Client: The target is a bacterial DUF433 domain-containing protein: MSALVTVHIHLDNAGVAWIDDSNIKVIEVVLDKLAHGWNPEEIHAQHPQLSLAQIHAALSYYYDHQLDIDRAIEQELREVERMKPAVTQSALRKRLRATGQLP

The starting antibody Fv is: VH: QVQLVQSGAEVKKPGASVKVSCRASGYTSTLSKVSWVRQAPGQGLEWMGWIYLYYEVLDYSQKLQGRVTMTTDTSTNTVYMELRTLQSDDTAVYYCAREDSSFIDDEKLLLGDVWGQGTTVTVSS VL: DVVMTQSPLSLPVTLGQPASISCRSSQSLLGSDGDTYLNWFQQGPGQSPRRLIYKASNRFSGVPDRFSGSGSGTDFTLKISRVEAEDVGVYYCMQDVQSRYTFGGGTKVEIK

The two are predicted to dock like this:
């Protein structure tokens, strides 16, 4: 294998991963998977503007960068908790801990 | 880019309720939140509340607590704001606004701030 | 709630000259994360508002570099280095240090 090609995924100047010109971030597709337990076909049914190829590319990128993306999700959960301190845990945080994806 | 399209103008009598819709074009994300802001004629901006779309985590302004309800319909990418027990000083243009952000190296980066076109609500006897 | 006070209420300006708008908060806008949670918005006549500045001094994408934000703690300033005709409108500061956001009363910028 002479080179890896990341089809459908590009980084902007800040390092955010986007799906083609769709204005959809990789992390958004990952959150659909993680929050709802959706497979690629279910994600496609909910978001028909993305092709199955784009969805699979986003998930492939996620697994190659899982530690960084999981950390970004943790930071978003902390932001929700900052805005609403009475919320101790979100359903997403509890699910991610149960599957071993966050500590 | 994401666009926000709001429901049309409404005329209401005092004591009635109004429910304004705000539909997002494109992909609605669990990372995004929607705020509602109103502006009475000739007056400044007044924040009413915000809601995170998929988590249904929200807060309302202290002034409007008890009279306002915000809800979501994720199947249509729509957020609703309902204001009850309307009075004449609730006459205003009502805006929805979506903030889009991401975390890079533990730093929040603001990627987008999109406003709807506004919905005029007139409360008159 | 955090009270946001703007001055002046009305600011007549000459094209090509600088303009400065002040905003004061009733409490510090410094968050526990070390960031300062002060925003500036612009609303042109008949238009929806748009964000110019976030975190006190960060210019939002697409905002001309003639706009700059500064300040810390409770005192903040929006500057326009050279006013252009399109800068006419009302400017608002807004705090998001707490979940209940509040706006300042607004500053109307107009060409004299």
């Amino acid at each position: 294998m002479s080179a890896l090609v990341t089809v459908h995924i590009h980084l902007d100047n800040a390092g955010v991963a986007w799906i083609d010109d769709s204005n959809i971030k990789v992390i958004e597709v990952v959150l659909d998977k993680l929050a709802h337990g959706w497979n690629p076909e279910e994600i496609h049914a909910q978001h028909p503007q993305l092709s199955l190829a784009q969805i699979h590319a986003a998930l492939s990128y996620y697994y190659d960068h899982q530690l960084d993306i999981d950390r970004a999700i943790e930071q978003e959960l902390r932001e929700v908790e900052r805005m609403k301190p009475a919320v101790t845990q979100s359903a997403l945080r509890k699910r991610l801990r149960a599957t071993g994806q966050l500590p | 880019q994401v666009q926000l399209v709001q429901s049309g103008a409404e005329v209401k009598k005092p004591g009635a309720s109004v429910k304004v819709s705000c539909r997002a074009s494109g992909y609605t994300s669990t990372l995004s939140k929607v705020s509602w802001v109103r502006q009475a004629p000739g007056q400044g901006l007044e924040w009413m509340g915000w809601i995170y779309l998929y988590y249904e985590v929200l807060d309302y302004s202290q002034k409007l607590q008890g009279r306002v309800t915000m809800t979501t319909d994720t199947s249509t990418n729509t957020v609703y704001m309902e204001l009850r027990t309307l009075q004449s000083d609730d006459t205003a243009v009502y805006y929805c606004a979506r903030e889009d952000s991401s975390f890079i190296d533990d730093e929040k980066l603001l990627l987008g701030d999109v406003w709807g076109q506004g919905t005029t609500v007139t409360v008159s006897s | 709630d955090v009270v946001m006070t703007q001055s002046p209420l009305s600011l007549p300006v000459t094209l090509g000259q600088p303009a400065s708008i002040s905003c004061r908060s009733s409490q510090s806008l410094l968050g526990s994360d070390g960031d300062t949670y002060l925003n500036w918005f612009q609303q042109g006549p008949g238009q929806s508002p748009r964000r110019l500045i976030y975190k006190a001094s960060n210019r939002f994408s697409g905002v001309p570099d003639r706009f700059s934000g500064s300040g810390s703690g409770t005192d903040f300033t929006l500057k326009i280095s050279r006013v252009e005709a399109e800068d006419v409108g009302v400017y608002y500061c807004m705090q998001d240090v707490q979940s209940r956001y509040t706006f300042g009363g607004g500053t109307k910028v107009e060409i004299k």

Consultant: Every structure and binding effect here is a prediction from modelled interfaces, not a measurement.

Client: Numbering each chain sequentially, with H: for heavy, L: for light and no prefix for the target, what does H:L31V/H:L109W do?

Consultant: H:L31 rests against L31 and E76, while H:L109 grazes A14. The candidate comes out behind in the prediction. Valine only skims K25 and L31, tryptophan finds no lasting partner, and the binder moves, costing H:Y27 its hydrogen bond to D32. Valine may be too short here.

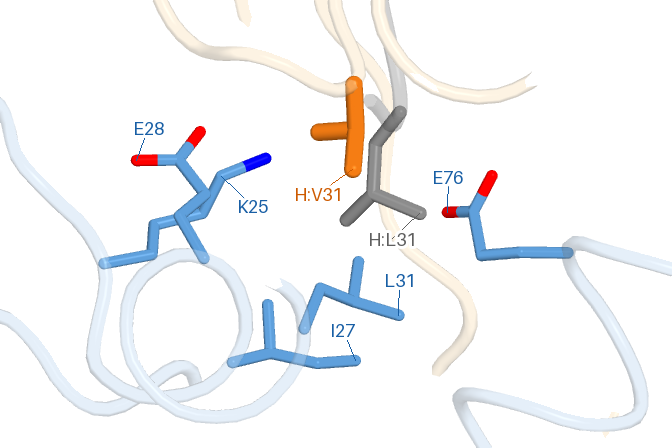
H:L31V near K25, L31 and E76, with the old side chain gray, the new one orange and target residues blue. The close-ups each come from a single predicted structure, whose polar contacts are dashed; the text goes by what most predictions agree on, which may be fewer bonds.

Client: What about H:L31Y/H:W50I/H:Y55I?

Consultant: Besides H:L31, this replaces H:W50, which lies against M83 and K84, and H:Y55, which meets L92. Predicted affinity decreases. No reliable binding arrangement emerges, so contacts cannot explain the loss.

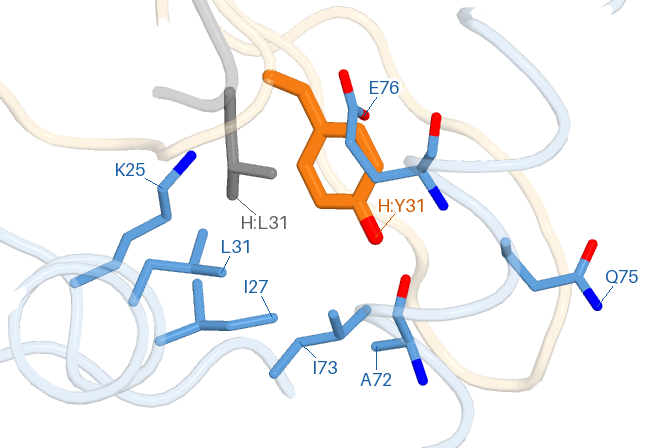
H:L31Y overlaid on the earlier complex, near K25, L31 and E76.

Client: And H:F103W/L:Y101F?

Consultant: H:F103 lies along Q75, E76 and E79, and L:Y101 touches M83. The prediction is about level, so the incumbent stays. Tryptophan covers A72, Q75 and E76, and phenylalanine keeps M83. Both sites seem to accept another aromatic ring.

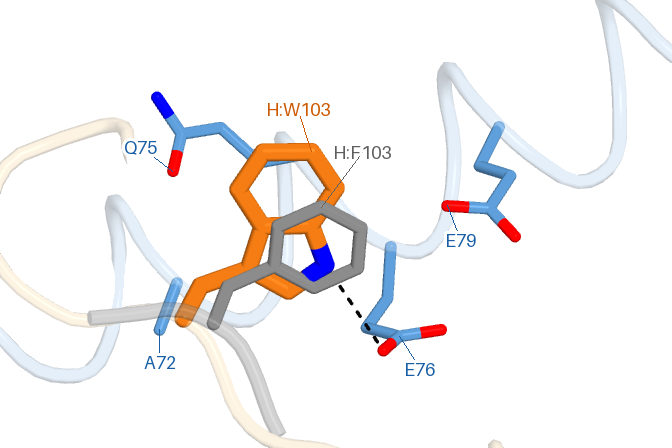
H:F103W beside A72, Q75, E76 and E79.

Client: How does H:D59Q/L:D96Y fare?

Consultant: H:D59 sits against K84, and L:D96 brushes R82. The pair is computed to be strongly unfavorable. Its placement is too uncertain to read contacts, though removing acids beside basic target residues could cost electrostatic attraction.

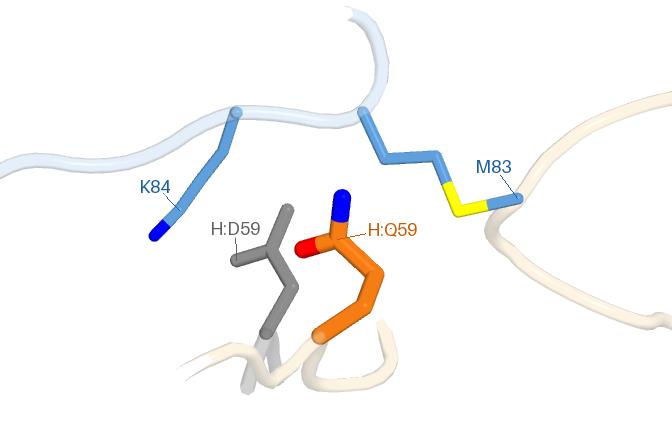
H:D59Q near M83 and K84.

Client: What happens with H:V57A/H:L58D/H:G112D?

Consultant: H:V57 touches K84, the backbone of H:L58 hydrogen-bonds to that lysine, and H:G112 has no stable contact. Predicted affinity increases, making this the incumbent. H:D58 keeps the backbone bond, while H:A57 and H:D112 stay clear of the target. An acid near K84 plausibly helps, but the mutations are not separated, and H:Y27 also trades a hydrogen bond to D32 for one to H47.

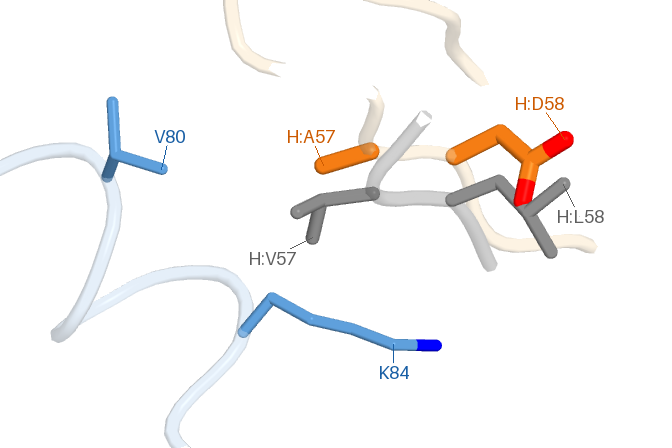
H:V57A/H:L58D near V80 and K84.

Client: What of H:I104V/H:K108E?

Consultant: H:I104 leans on V16, and H:K108 forms a salt bridge with E79 while lying near the like-charged R82. This comes out far behind in the prediction. Valine merely grazes A14, glutamate has no steady partner, and the binder repositions. Lost hydrophobic reach and the lost bridge could both contribute.

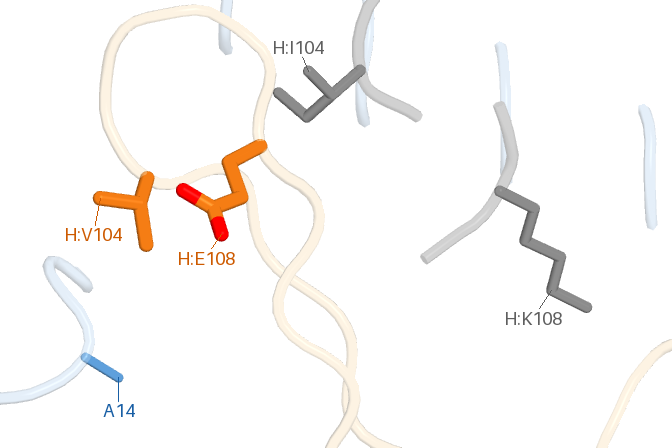
H:I104V/H:K108E with A14, the old binder overlaid on the new arrangement.

Client: And H:Y52H/L:D96N/L:S99E?

Consultant: H:Y52 contacts V80, L:D96 hydrogen-bonds to R82 through its backbone, and L:S99 touches M83. Predicted affinity decreases sharply, with no dependable model of the complex. This is another loss involving L:D96, suggesting its charge matters, though it never changes alone.

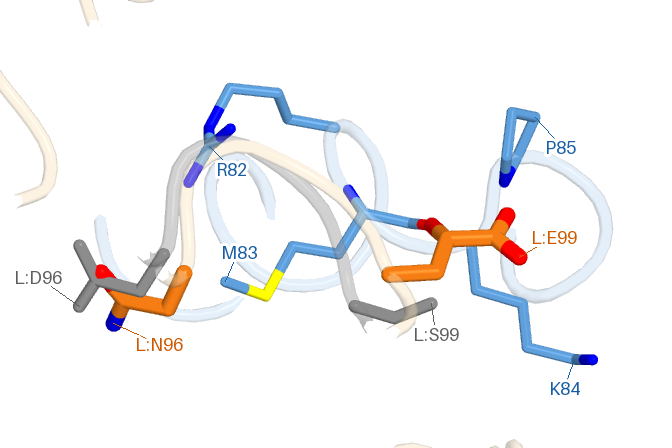
L:D96N/L:S99E near R82, M83 and K84.

Client: How about H:Y55F/H:S102G/H:L111T?

Consultant: H:Y55 now covers L77 and V80. H:S102 and H:L111 both touch V16, and the serine hydrogen-bonds to K25. The combination is computed to be very unfavorable. Phenylalanine still reaches V80, along with E76 and L92, but glycine and threonine disengage, and H:D106 loses its salt bridge to R71. Uncovering the hydrophobic V16 is a likely cost.

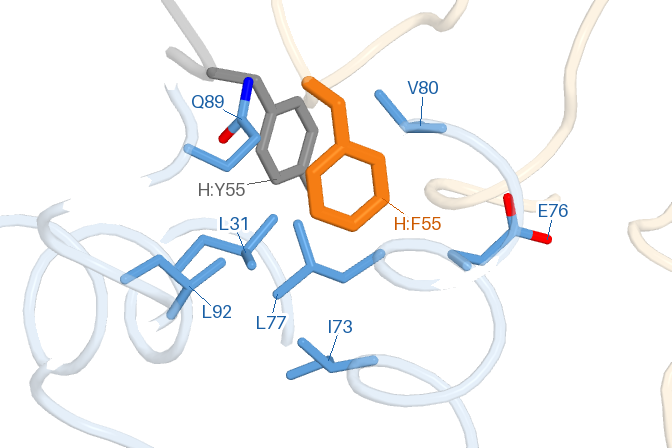
H:Y55F among E76, L77, V80 and L92.

Client: What does H:T30S/H:K108E give?

Consultant: H:T30 just reaches E28, and H:K108 bridges to E79. The candidate falls well behind the incumbent in the prediction. Serine meets K25, glutamate makes no lasting contact, and the binder shifts, pulling H:Y27 from I24, H47 and Q49. The charge reversal is a suspect, but it is not isolated.

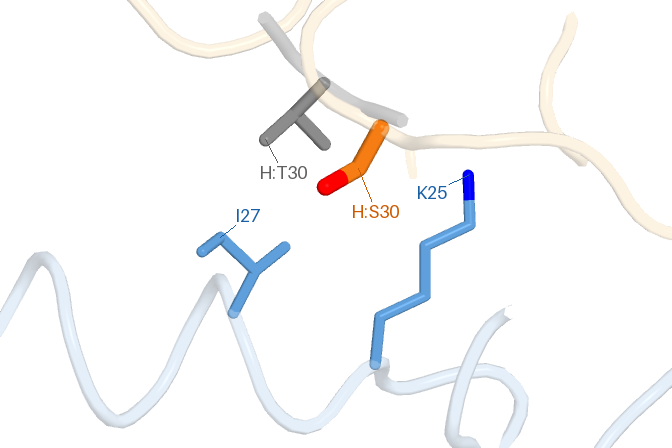
H:T30S near K25 and I27, the old binder overlaid on the new arrangement.

Client: And H:Y54F/L:R100P?

Consultant: H:Y54 lies against L31, A35 and H36 and hydrogen-bonds to the backbone of L31. L:R100 has no regular partner. The pair is computed to be favorable and is carried forward. Phenylalanine keeps L31 and A35, a nonpolar helix patch that apparently needs no hydroxyl, and H:Y27 swaps its hydrogen bond from H47 to E28. Proline stays off the target but might stiffen its loop, so either mutation could be responsible.

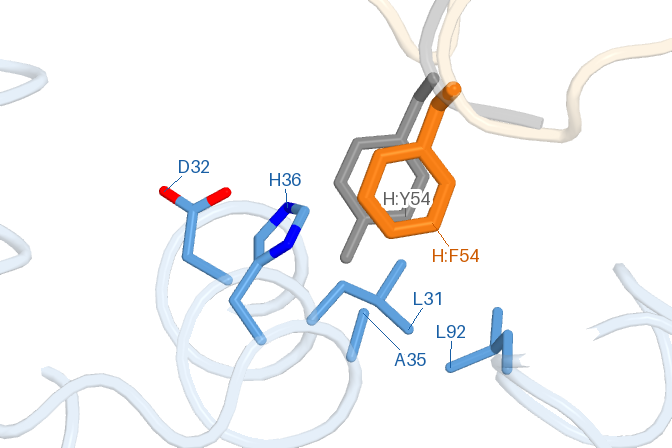
H:Y54F beside L31, A35 and H36.

Client: What about H:F103K/H:D106Q/L:Y101F?

Consultant: H:F103 spans A72, Q75, E76 and E79, H:D106 pairs with R71, and L:Y101 skims M83. There is a large decrease in predicted affinity, and the binder cannot be placed reliably. Since L:Y101F appears in an earlier neutral candidate, losing the ring or the salt bridge seems the likelier cause.

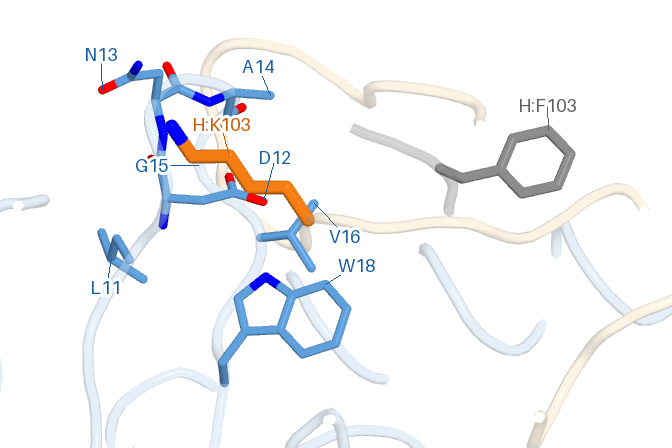
H:F103K overlaid on the earlier complex, near A14, V16 and W18.

Client: How does H:Y27H/H:Y52Q/L:Y37N do?

Consultant: H:Y27 touches N23 and I24 and hydrogen-bonds to E28. H:Y52 covers V80 and M83, while L:Y37 lies against R82 and hydrogen-bonds to it. The prediction puts this behind. Histidine keeps N23 and I24 but not the E28 bond, glutamine disengages, and asparagine hardly reaches R82. A new salt bridge from L:D33 to R82 apparently cannot offset the smaller, more polar side chains.

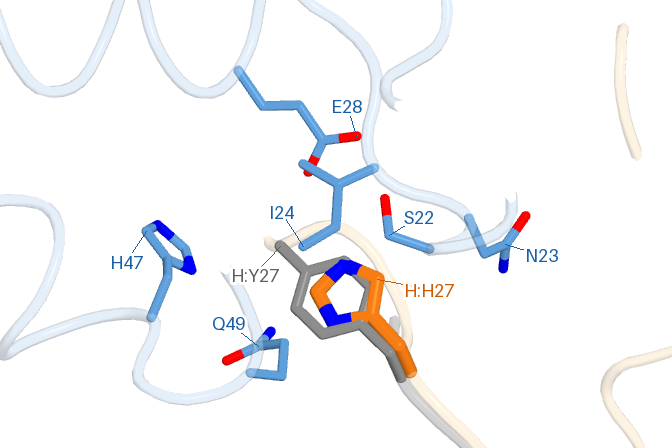
H:Y27H near N23, I24 and E28.

Client: And H:K108E/H:L109I?

Consultant: H:K108 still pairs with E79, and H:L109 grazes A14. Predicted affinity is essentially unchanged, and the incumbent stands. Isoleucine also grazes A14, while glutamate sits near the like-charged E79. New contacts, L:Y37 hydrogen-bonding to E79 and H:S102 touching V16, may compensate. The bridge is therefore dispensable here, and the earlier losses with H:K108E may reflect the accompanying mutations or a different incumbent.

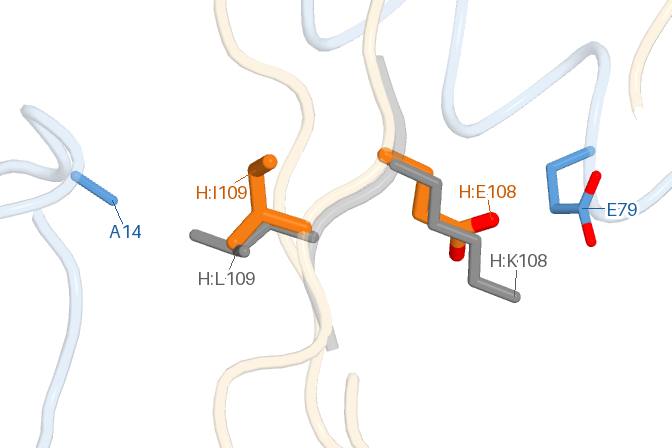
H:K108E/H:L109I with A14 and E79.

Client: What comes of H:I104Y/H:D106Y?

Consultant: H:I104 rests on V16, and H:D106 holds the bridge to R71. These are computed to be highly unfavorable together. Without a trustworthy complex the cause is unclear, but bulky rings may crowd the site, and tyrosine cannot supply the acid's charge.

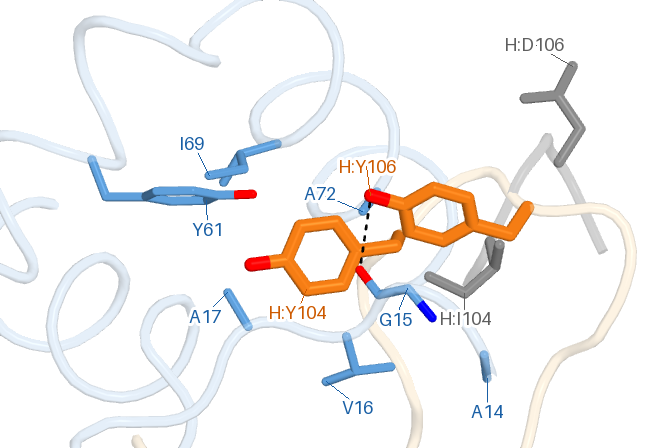
H:I104Y/H:D106Y near G15, V16 and A72.

Client: And H:F54L/H:D59W/L:Y101R?

Consultant: H:F54 covers L31 and A35, while H:D59 and L:Y101 only brush K84 and M83, respectively. The candidate comes out behind in the prediction. Leucine touches E28 and L31 but leaves A35, tryptophan finds no partner, and arginine skims M83. H:Y27 and H:S29 lose their hydrogen bonds to E28. Those losses, or added positive charge near the basic R82 and K84, may explain it.

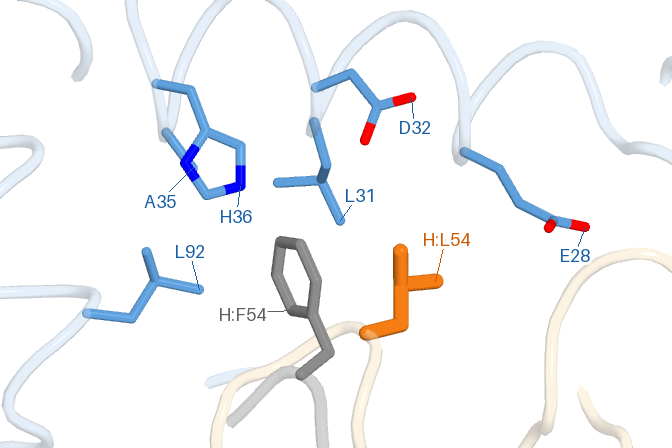
H:F54L near E28, L31 and A35.

Client: What about H:D100I/H:S101P/L:Y101W?

Consultant: H:D100 forms a salt bridge with K25, the backbone of H:S101 hydrogen-bonds to the same lysine, and L:Y101 grazes M83. Predicted affinity decreases steeply. Proline keeps the backbone bond and adds I27 and L31, and tryptophan settles against M83, but isoleucine only brushes K25 and E28, and the binder moves. The added packing probably cannot repay the lost charge pair.

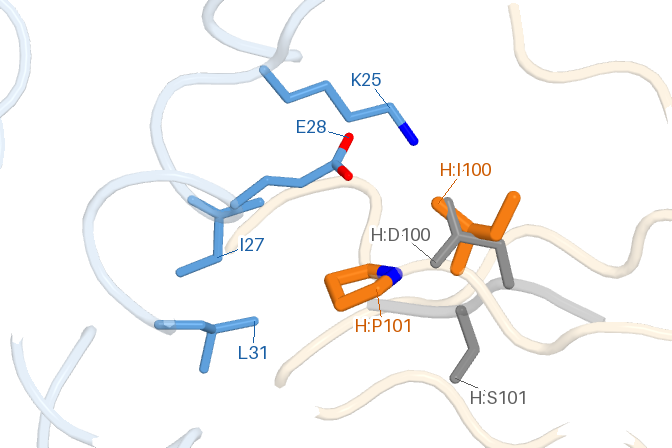
H:D100I/H:S101P near K25, I27, E28 and L31.

Client: How does H:Y52I/H:S102A/L:G31H fare?

Consultant: H:Y52 lies over V80 and M83, H:S102 hydrogen-bonds to K25, and L:G31 has no stable contact. This comes out ahead in the prediction and becomes the incumbent. Alanine meets V16 and histidine rests against R82, although isoleucine only skims V80 and M83 and H:S101 loses its bond to K25. The new packing may outweigh the lost hydrogen bonds. Alanine offers V16 a methyl group that the earlier glycine lacks, but no single mutation can be credited.

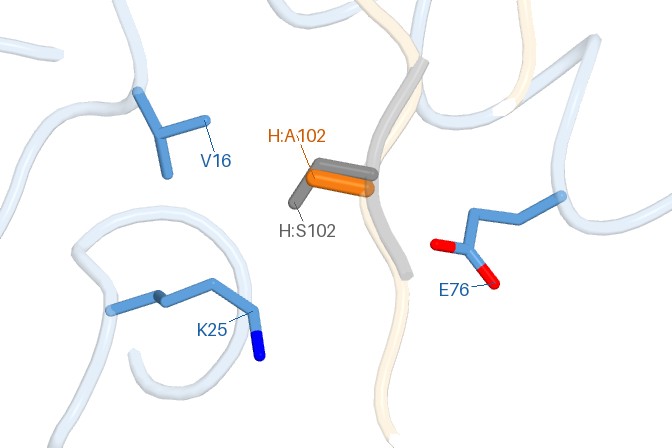
H:S102A with V16, K25 and E76.

Client: And H:Y55W/H:L109F?

Consultant: H:Y55 contacts L77, V80, Q89 and L92, with its backbone hydrogen-bonded to Q89. H:L109 brushes A14 and V16. The prediction hardly moves, so neither mutation is kept. Tryptophan adds L31 and L96 but gives up Q89, and phenylalanine makes no steady contact. Extra hydrophobic coverage may simply balance what is lost.

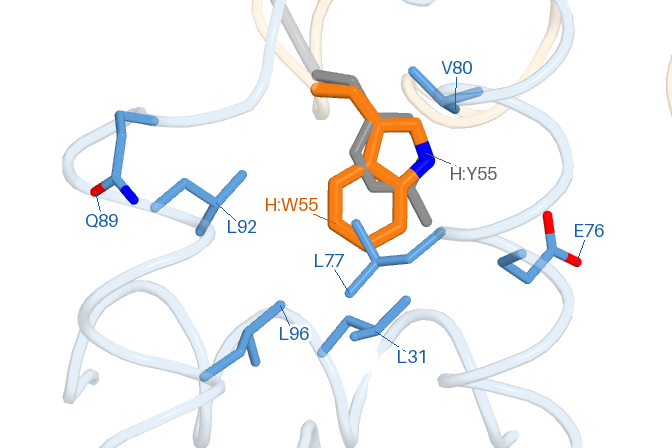
H:Y55W among L77, V80, Q89 and L92.

Client: Which design is best overall?

Consultant: The incumbent carrying H:Y52I/H:Y54F/H:V57A/H:L58D/H:S102A/H:G112D/L:G31H/L:R100P comes out far ahead of the start in the prediction, with a confidently modelled interface.

Its sequence is: VH: QVQLVQSGAEVKKPGASVKVSCRASGYTSTLSKVSWVRQAPGQGLEWMGWIILFYEADDYSQKLQGRVTMTTDTSTNTVYMELRTLQSDDTAVYYCAREDSAFIDDEKLLLDDVWGQGTTVTVSS VL: DVVMTQSPLSLPVTLGQPASISCRSSQSLLHSDGDTYLNWFQQGPGQSPRRLIYKASNRFSGVPDRFSGSGSGTDFTLKISRVEAEDVGVYYCMQDVQSPYTFGGGTKVEIK

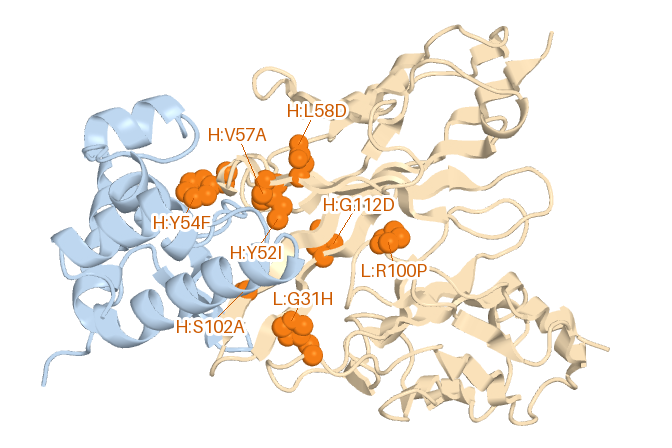
The final complex, with the target pale blue, the binder pale orange and side chains that differ from the start as orange spheres.

Client: What does this target want from a binder?

Consultant: The predictions favor aromatic rings along its helices: H:F54 on L31 and A35, H:Y55 on L77, V80 and L92, and H:F103 from A72 to E79, with tryptophan tolerated at the latter two. H:W50 covers M83 and K84, and H:L31 meets E28 and L31. The strand residues V16 and W18 suit aliphatic side chains, supplied by H:A102, H:I104 and H:L111.

They also favor acids facing the target's basic residues: H:D100 at K25, H:D106 at R71, H:D58 and H:D59 at K84, and L:D96 near R82, which L:Y37 and L:H31 also contact. H:Y27 and H:S29 provide hydrogen bonds to E28, while the bridge from H:K108 to E79 appears less essential.

The changes to avoid are removing those acids, stripping the cover from V16, and replacing contacting rings with small polar or charged side chains. Because the mutations all come in groups, these predicted preferences are firmer as patterns than at any single position.